# Shaping a minibinder against a RelE/ParE family toxin

The target is a type II toxin-antitoxin system RelE/ParE family toxin from Raoultibacter, or possibly one domain of it: MCARGEWGQLGKCKRECARSMVYAVNKTESFENDYDGALKYLVEVLKSPQAALSLLGEVDNAIGLLSENPFVHAVSSKPTLHARNAREHFVRNCVIVYRIEGDQVLFVRMFHQTQLYELHDMRFDSP

The starting binder has 64 residues: NRKKLYKKIFEYADKTFGKKYKKIRKKAEKAKSEEEYEKILKEFLKILFKKSRRLRYIVDKVLQ

The predicted pose of the binder on its target:
């Protein structure tokens, strides 16, 4: 049941109807590599396997959350990301850059929050 | 500290798989020796490693 249906059928599915739709969450090769790199840094450079486990759990939580409600975040206001309809989900000191594509959520990249990631390699569709 | 790591592993399992492995966690919590605890944990890790290559990486780096 959607709380606000005054805008027609699209409006009725904002918050309440998200429960009736579950999105497949898929990951690009670039995201997988970013994620592996983030974990490697936490474990091998920062010597914090506890932080790495926390990130692991936070990413798993993000998958669950975004599979049920990928519209929880608006499209990014950062120009490069906005142009690609990319959205941002923050996990610890990282950001997951994702897109909604039909009935799937695609995790495209993962960056550290201190990076100027809108200026880095933005080949979102890259393997 | 290894004890902190093990606690985090159980927390991760609870978050990711729900209460599916609660019985194994409770068994580990009731272990009467460090040797018994380690044995239970190793069996639990075998199960978890099949489900997450990244968890295996993290744990291997600590336990090597």
């Amino acid at each position: 049941m959607c709380a606000r249906g005054e805008w027609g059928q699209l409006g009725k599915c904002k918050r309440e109807c998200a429960r009736s739709m579950v999105y497949a969450v898929n990951k690009t090769e670039s995201f997988e590599n970013d994620y592996d790199g983030a974990l490697k840094y936490l474990v091998e450079v920062l010597k914090s396997p506890q932080a790495a486990l926390s990130l692991l759990g936070e990413v798993d939580n993000a998958i669950g959350l975004l599979s049920e409600n990928p519209f929880v975040h608006a499209v990014s206001s950062k120009p490069t990301l906005h142009a690609r309809n990319a959205r941002e989900h923050f996990v610890r000191n990282c950001v997951i850059v994702y897109r909604i594509e039909g009935d799937q959520v695609l995790f495209v990249r993962m960056f550290h929050q201190t990076q100027l990631y809108e200026l880095h390699d933005m080949r979102f569709d890259s393997p | 500290n290894r004890k902190k790591l093990y606690k985090k592993i159980f927390e991760y399992a609870d978050k990711t798989f729900g209460k599916k492995y609660k019985k194994i966690r409770k068994k580990a919590e009731k272990a009467k020796s460090e040797e018994e605890y380690e044995k239970i944990l190793k069996e639990f890790l075998k199960i978890l490693f099949k489900k997450s290559r990244r968890l295996r990486y993290i744990v291997d780096k600590v336990l090597q």

The site lies on a helical face of the target. It includes acidic residues (Glu32, Asp36, Glu44 and Asp60) and a largely nonpolar surface formed by Tyr35, Leu39, Val43, Pro49, Ala52, Leu53, Leu56 and Gly57. The binder meets this face with its first and fourth helices.

Every structure and binding outcome here comes from computation, with no experimental measurement behind it. Each design makes one swap in the baseline, meaning the best binder so far.

## Ser52Leu

Is the Ser52Leu variant predicted to bind the target less well than the baseline? Yes, far less well.

The binder's Ser52 sits in a loop and only grazes the target's Leu56, while leucine makes no lasting contact. Elsewhere, the binder gains two packing contacts, but its Lys8 loses a hydrogen bond to the target's Ser54 and its Ile58 leaves the target's Val43. Serine may help shape the loop just before the fourth helix, though the contacts alone do not account for so large a drop.

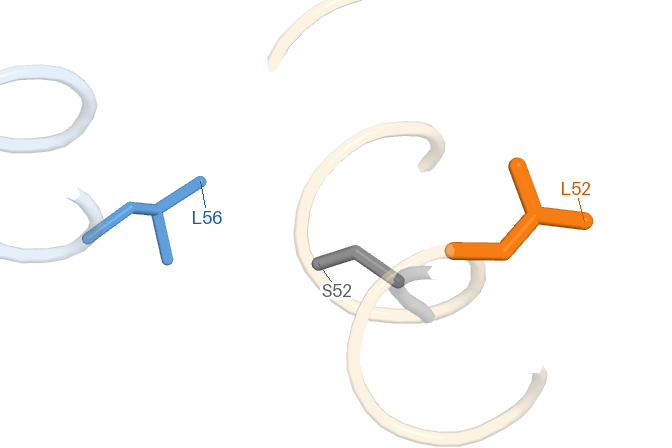
Ser52Leu near the target's Leu56, with the old side chain in gray, the new one in orange and target residues in blue. In every panel, a dashed line is a polar contact in that particular model; only those that persist from model to model count as bonds in the text.

## Arg54Gly

Is the Arg54Gly variant expected to be worse at binding than the baseline? Yes, it is much worse.

Arg54, in the binder's fourth helix, does two jobs. Its charged tip forms salt bridges with the target's Glu32 and Asp36 and a hydrogen bond to the Glu32 backbone, while the side chain also lies against Tyr35, Leu39 and Leu56. Glycine merely brushes the two leucines. Losing both charge pairing and packing probably explains the result, and glycine may also loosen the helix.

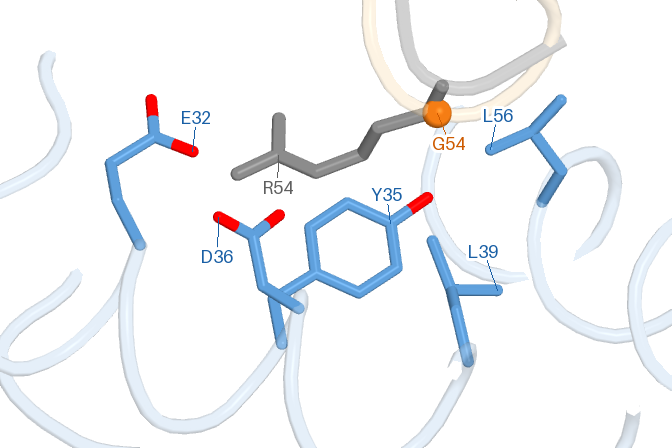
Arg54Gly with the target's Glu32, Tyr35, Asp36, Leu39 and Leu56.

## Tyr12Glu

Would the Tyr12Glu variant be predicted to bind more weakly than the baseline, or more strongly? More weakly, most likely.

From the binder's first helix, Tyr12 rests on the target's Leu56 and Gly57 and hydrogen-bonds to Asp60. Glutamate packs only against the target's Leu53, and the bond from binder Lys8 to target Ser54 disappears too. A negative charge is probably a poor substitute for a ring beside a nonpolar patch and an aspartate.

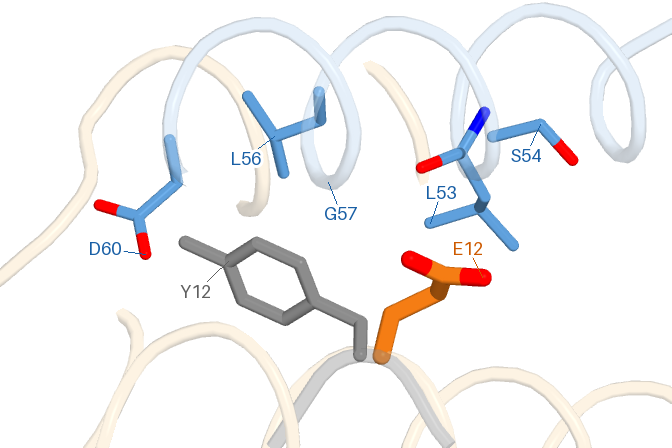
Tyr12Glu with the target's Leu53, Ser54, Leu56, Gly57 and Asp60.

## Tyr12Trp

Does the model have Tyr12Trp binding less well than the baseline? No, about as well.

Tryptophan gives up the contact with the target's Gly57 but keeps both the packing on Leu56 and the hydrogen bond to Asp60. Like tyrosine, it combines an aromatic surface with a hydrogen-bond donor, which appears to suit this spot. With no clear gain, Tyr12 stays.

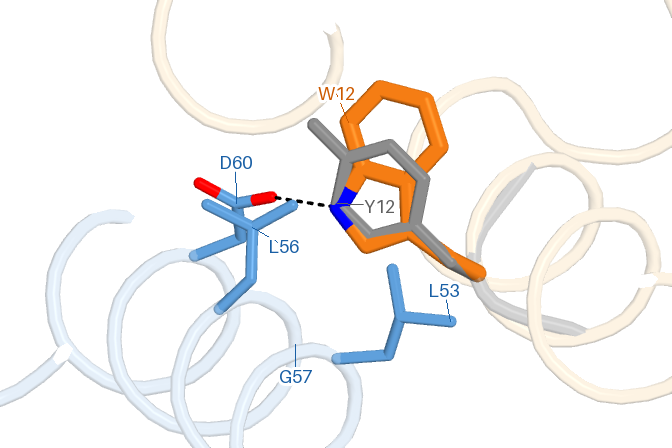
Tyr12Trp with the target's Leu53, Leu56, Gly57 and Asp60.

## Arg56Tyr

Is Arg56Tyr predicted to be a worse binder than the baseline? No, it is better, and it becomes the new baseline.

Neither residue at this position in the binder's fourth helix holds a contact with the target. The changes occur elsewhere: binder Leu5, Tyr12 and Ile58 gain packing on target Gln50, Leu53 and Leu56, respectively. Meanwhile, Ile58 leaves the target's Val43 and Pro49, and binder Lys8 loses its bond to Ser54. Tyrosine may subtly alter how the helices sit, but these mixed shifts do not establish a cause.

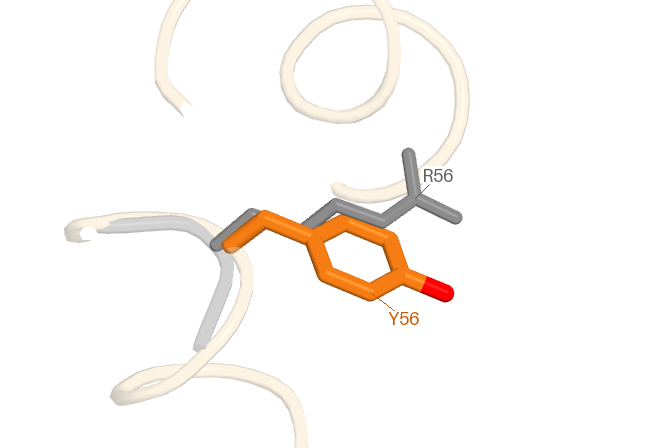
Arg56Tyr, with no target residue close enough to be drawn.

## Arg54Val

Would Arg54Val be expected to weaken binding relative to the baseline, or strengthen it? Weaken it, and by a wide margin.

The model finds no reliable placement for this binder, so there are no new contacts to interpret. Valine is short and uncharged, and cannot reproduce arginine's salt bridges to the target's Glu32 and Asp36. Its branching close to the backbone is also unfavorable in a helix.

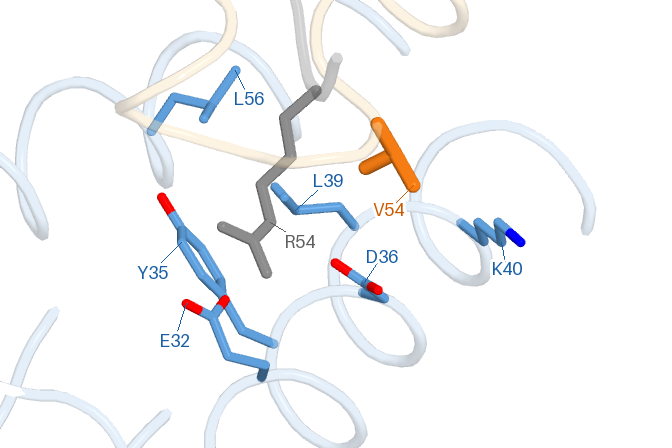
Arg54Val with the target's Glu32, Tyr35, Asp36, Leu39, Lys40 and Leu56.

## Tyr12Lys

Is the Tyr12Lys variant computed to bind less well than the baseline? Yes, much less well.

In this baseline, the binder's Tyr12 covers the target's Leu53, Leu56, Gly57 and Asp60, with a hydrogen bond to the last. Lysine might seem a natural partner for Asp60, yet it forms no salt bridge and hardly reaches Leu53. Binder Ile58 picks up contact with that leucine, apparently without compensating. Since neither charge replaces tyrosine, the ring seems to matter.

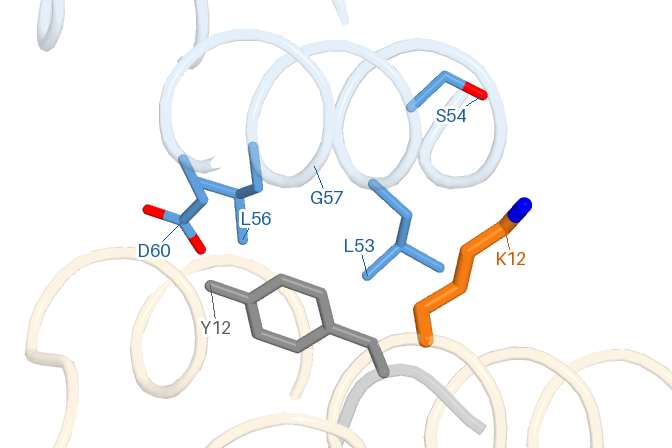
Tyr12Lys with the target's Leu53, Ser54, Leu56, Gly57 and Asp60.

## Leu5Phe

Is Leu5Phe worse than the baseline in predicted binding? No, it is better, so Phe5 joins Tyr56 in the baseline.

Leu5, in the binder's first helix, lies against the target's Pro49 and Gln50. Phenylalanine keeps both contacts and extends to Leu53. The broader ring probably buries more nonpolar surface without introducing a polar group that needs a partner.

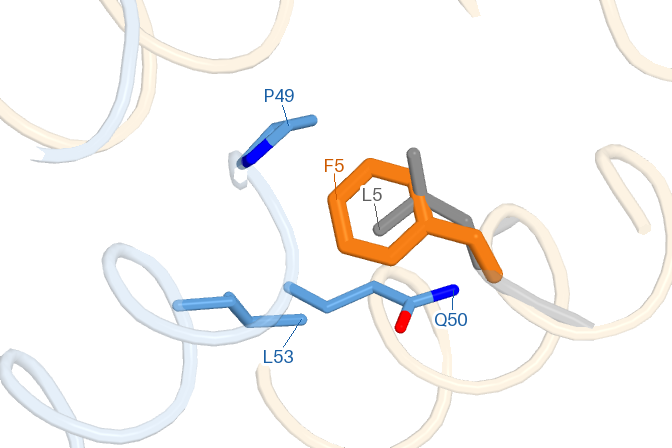
Leu5Phe with the target's Pro49, Gln50 and Leu53.

## Lys8Ala

Would the modelled binding of Lys8Ala be weaker than the baseline's, or stronger? Weaker, most likely.

By now Lys8, in the binder's first helix, makes only glancing contact with the target's Leu53, and alanine does the same. The contacts therefore leave the loss unexplained. Lysine may contribute through longer-range attraction to this acidic face or by supporting the binder's own structure.

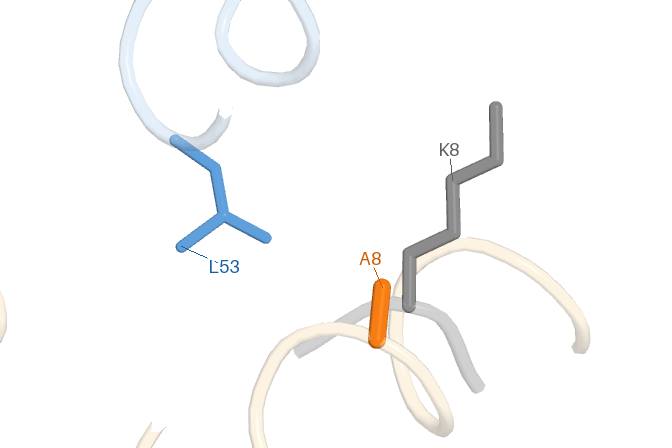
Lys8Ala beside the target's Leu53.

## Arg53Asn

Is Arg53Asn predicted to bind less well than the baseline? Yes, far less well.

Arg53, in the binder's fourth helix, forms a salt bridge with the target's Asp36. Asparagine is shorter and neutral, and keeps no stable contact. Although Asp36 also pairs with the binder's Arg54, the size of the loss suggests that the second arginine is no spare.

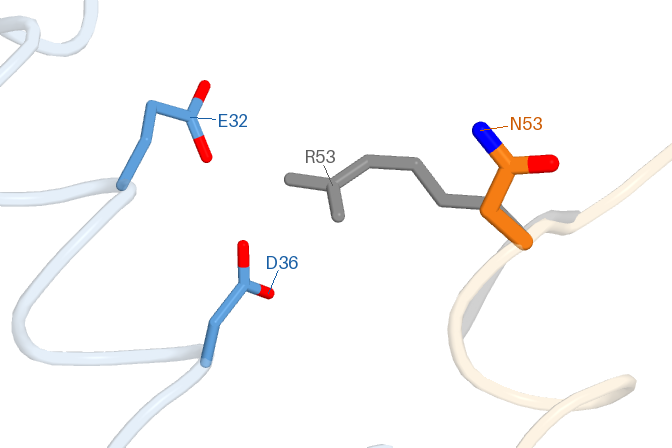
Arg53Asn with the target's Glu32 and Asp36.

## Val62Gly

Is the Val62Gly variant expected to be worse at binding than the baseline? Yes, it is worse.

Val62, near the end of the binder's fourth helix, packs against the target's Pro49, which glycine scarcely touches. Binder Ile58 gains contact with the target's Pro49 and Leu53, but binder Lys61 loses its salt bridge to Glu44. Glycine may both remove useful packing and let the helix end fray, disturbing the neighboring lysine.

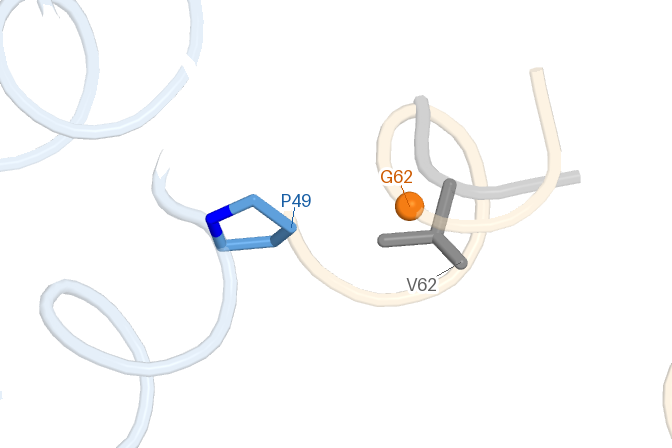
Val62Gly beside the target's Pro49.

## Leu55Ala

Would Leu55Ala be predicted to bind more weakly than the baseline, or more strongly? Much more weakly.

Leu55, in the binder's fourth helix, presses against the target's Leu56, and alanine is almost out of reach. Binder Ile58 also loses Leu56, and binder Tyr12 loses the target's Gly57. The binder's Lys8 and Ile9 gain contacts, but these seem not to make up for a gap in the nonpolar middle of the interface.

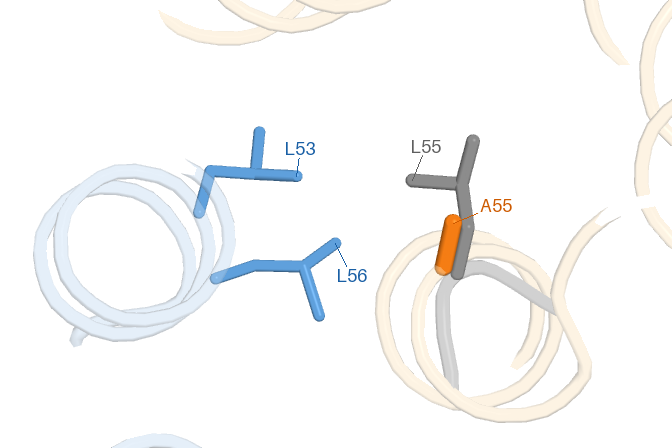
Leu55Ala with the target's Leu53 and Leu56.

## Leu55Tyr

Does the model have Leu55Tyr binding less well than the baseline? Yes, far less well.

Tyrosine keeps the contact with the target's Leu56 and adds Leu53, while binder Ile58 gains Pro49. More contacts evidently need not mean a better prediction, and they do not explain this one. The bulky ring may crowd the site or bury its hydroxyl without a partner. Together with alanine, it suggests a pocket that fits leucine closely.

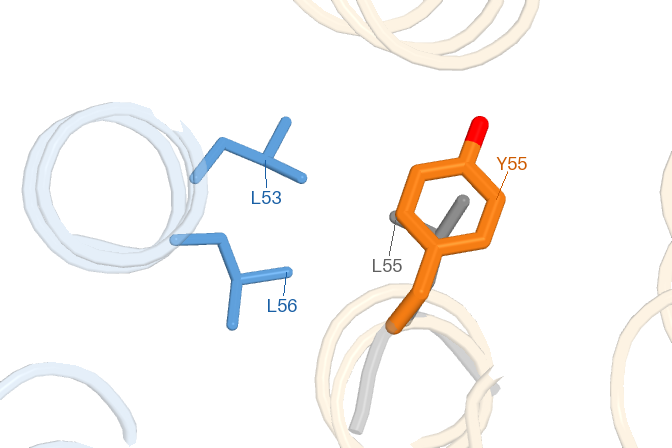
Leu55Tyr with the target's Leu53 and Leu56.

## Tyr57Phe

Is Tyr57Phe worse than the baseline in predicted binding? No, it is about equivalent.

Tyr57, in the binder's fourth helix, lies on the target's Leu39, Lys40 and Val43 and hydrogen-bonds to Glu44. Phenylalanine loses that bond and the Leu39 contact, but packs against Lys40, Val43 and Glu44. The ring appears to supply most of the benefit, with the hydroxyl optional. The baseline keeps Tyr57.

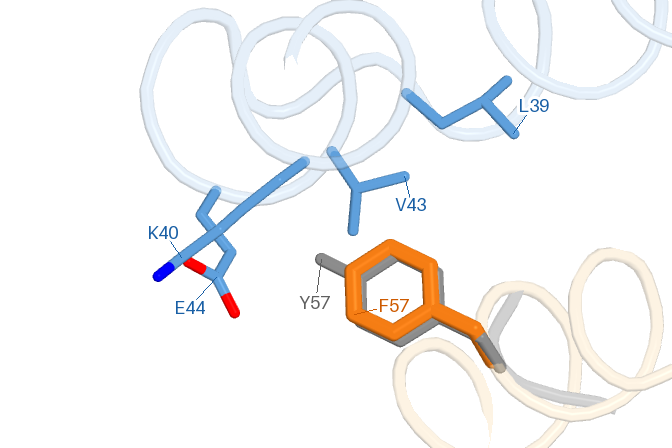
Tyr57Phe with the target's Leu39, Lys40, Val43 and Glu44.

## Phe5Trp

Would Phe5Trp be expected to weaken binding relative to the baseline, or strengthen it? Weaken it considerably.

At binder position 5, tryptophan touches the same target residues as phenylalanine: Pro49, Gln50 and Leu53. The contacts thus offer no explanation. Perhaps phenylalanine fills space that leucine leaves open, while the larger double ring no longer sits comfortably.

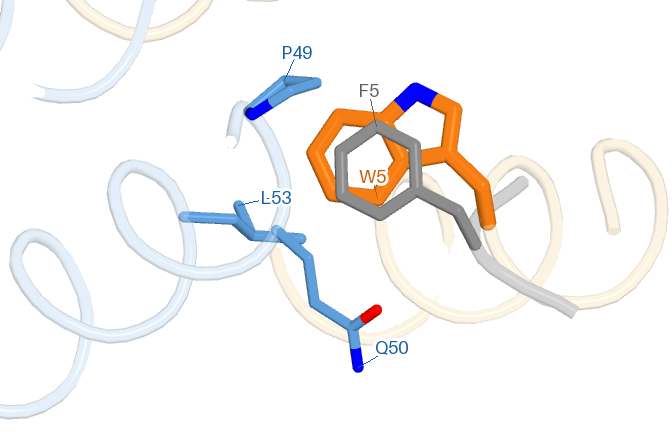
Phe5Trp with the target's Pro49, Gln50 and Leu53.

## Arg54Ala

Is the Arg54Ala variant computed to bind less well than the baseline? Yes, much less well.

Alanine only skims the target's Tyr35, Leu39 and Leu56, and all of arginine's bonds to Glu32 and Asp36 vanish. Because alanine favors helices, this result suggests that the losses with glycine and valine reflect more than a disturbed backbone. All three lack arginine's reach and charge.

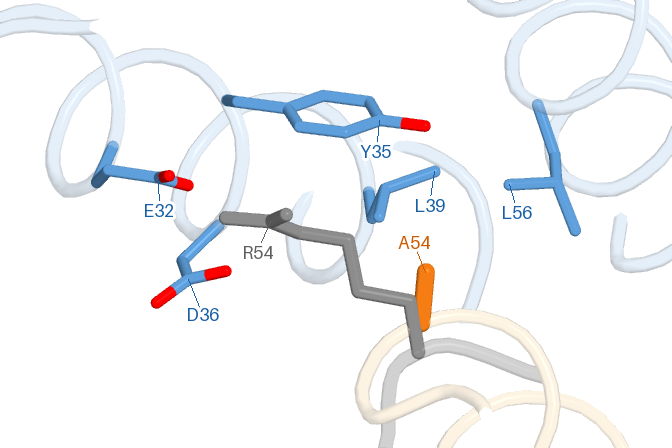
Arg54Ala with the target's Glu32, Tyr35, Asp36, Leu39 and Leu56.

## Arg54Val with Phe5 in place

Is Arg54Val predicted to be worse at binding than the baseline that now carries Phe5? Yes, it is far worse.

As before, the model cannot place the binder with confidence. The extra packing from the binder's first helix apparently cannot replace Arg54's hold on the target's Glu32, Asp36 and the nonpolar residues beside them.

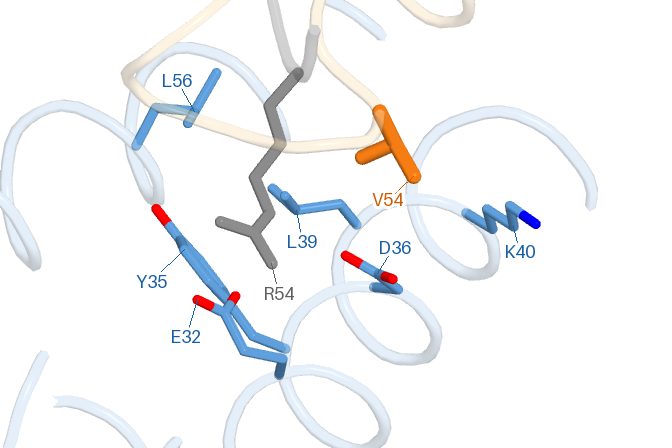
Arg54Val with the target's Glu32, Tyr35, Asp36, Leu39, Lys40 and Leu56.

## What this target wants from a binder

The best design overall carries Leu5Phe/Arg56Tyr: NRKKFYKKIFEYADKTFGKKYKKIRKKAEKAKSEEEYEKILKEFLKILFKKSRRLYYIVDKVLQ

It is predicted to bind far better than the starting binder, and its interface is modelled with confidence.

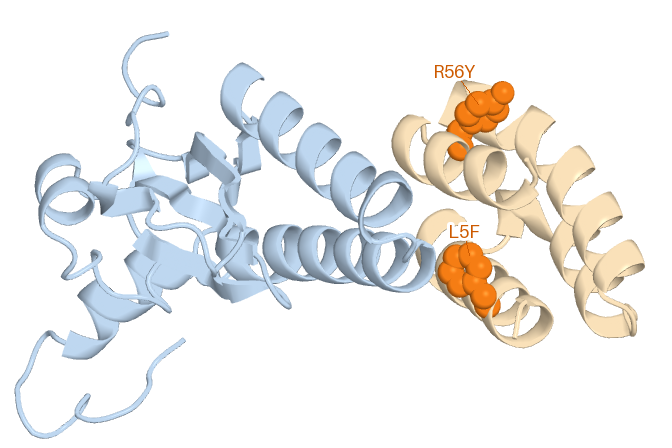
The final complex, with the target in pale blue, the binder in pale orange and the side chains that differ from the start as orange spheres.

The predictions favor long, positively charged side chains facing the target's Glu32 and Asp36. Binder Arg53 and Arg54 provide them, and Arg54 also packs on the nonpolar surface nearby. Binder Lys61 forms another salt bridge, with the target's Glu44, though it is never swapped.

Across the nonpolar surface, the predictions favor a close fit over sheer size. The binder does best with leucine at 55 against the target's Leu56, phenylalanine at 5 over Pro49, Gln50 and Leu53, and valine at 62 on Pro49. Its Ile58, also untested, covers the target's Ala52 and Leu56. Binder position 12 suits an aromatic ring that can donate a hydrogen bond to the target's Asp60, whether tyrosine or tryptophan, while position 57 accepts tyrosine or phenylalanine. Tyr56, Ser52 and Lys8 are also favored in the binder, despite little or no direct contact.

The swaps to avoid, by these predictions, are short neutral residues at binder positions 53 and 54, a charge of either sign at 12, alanine or tyrosine at 55, tryptophan at 5, glycine at 62, leucine at 52 and alanine at 8.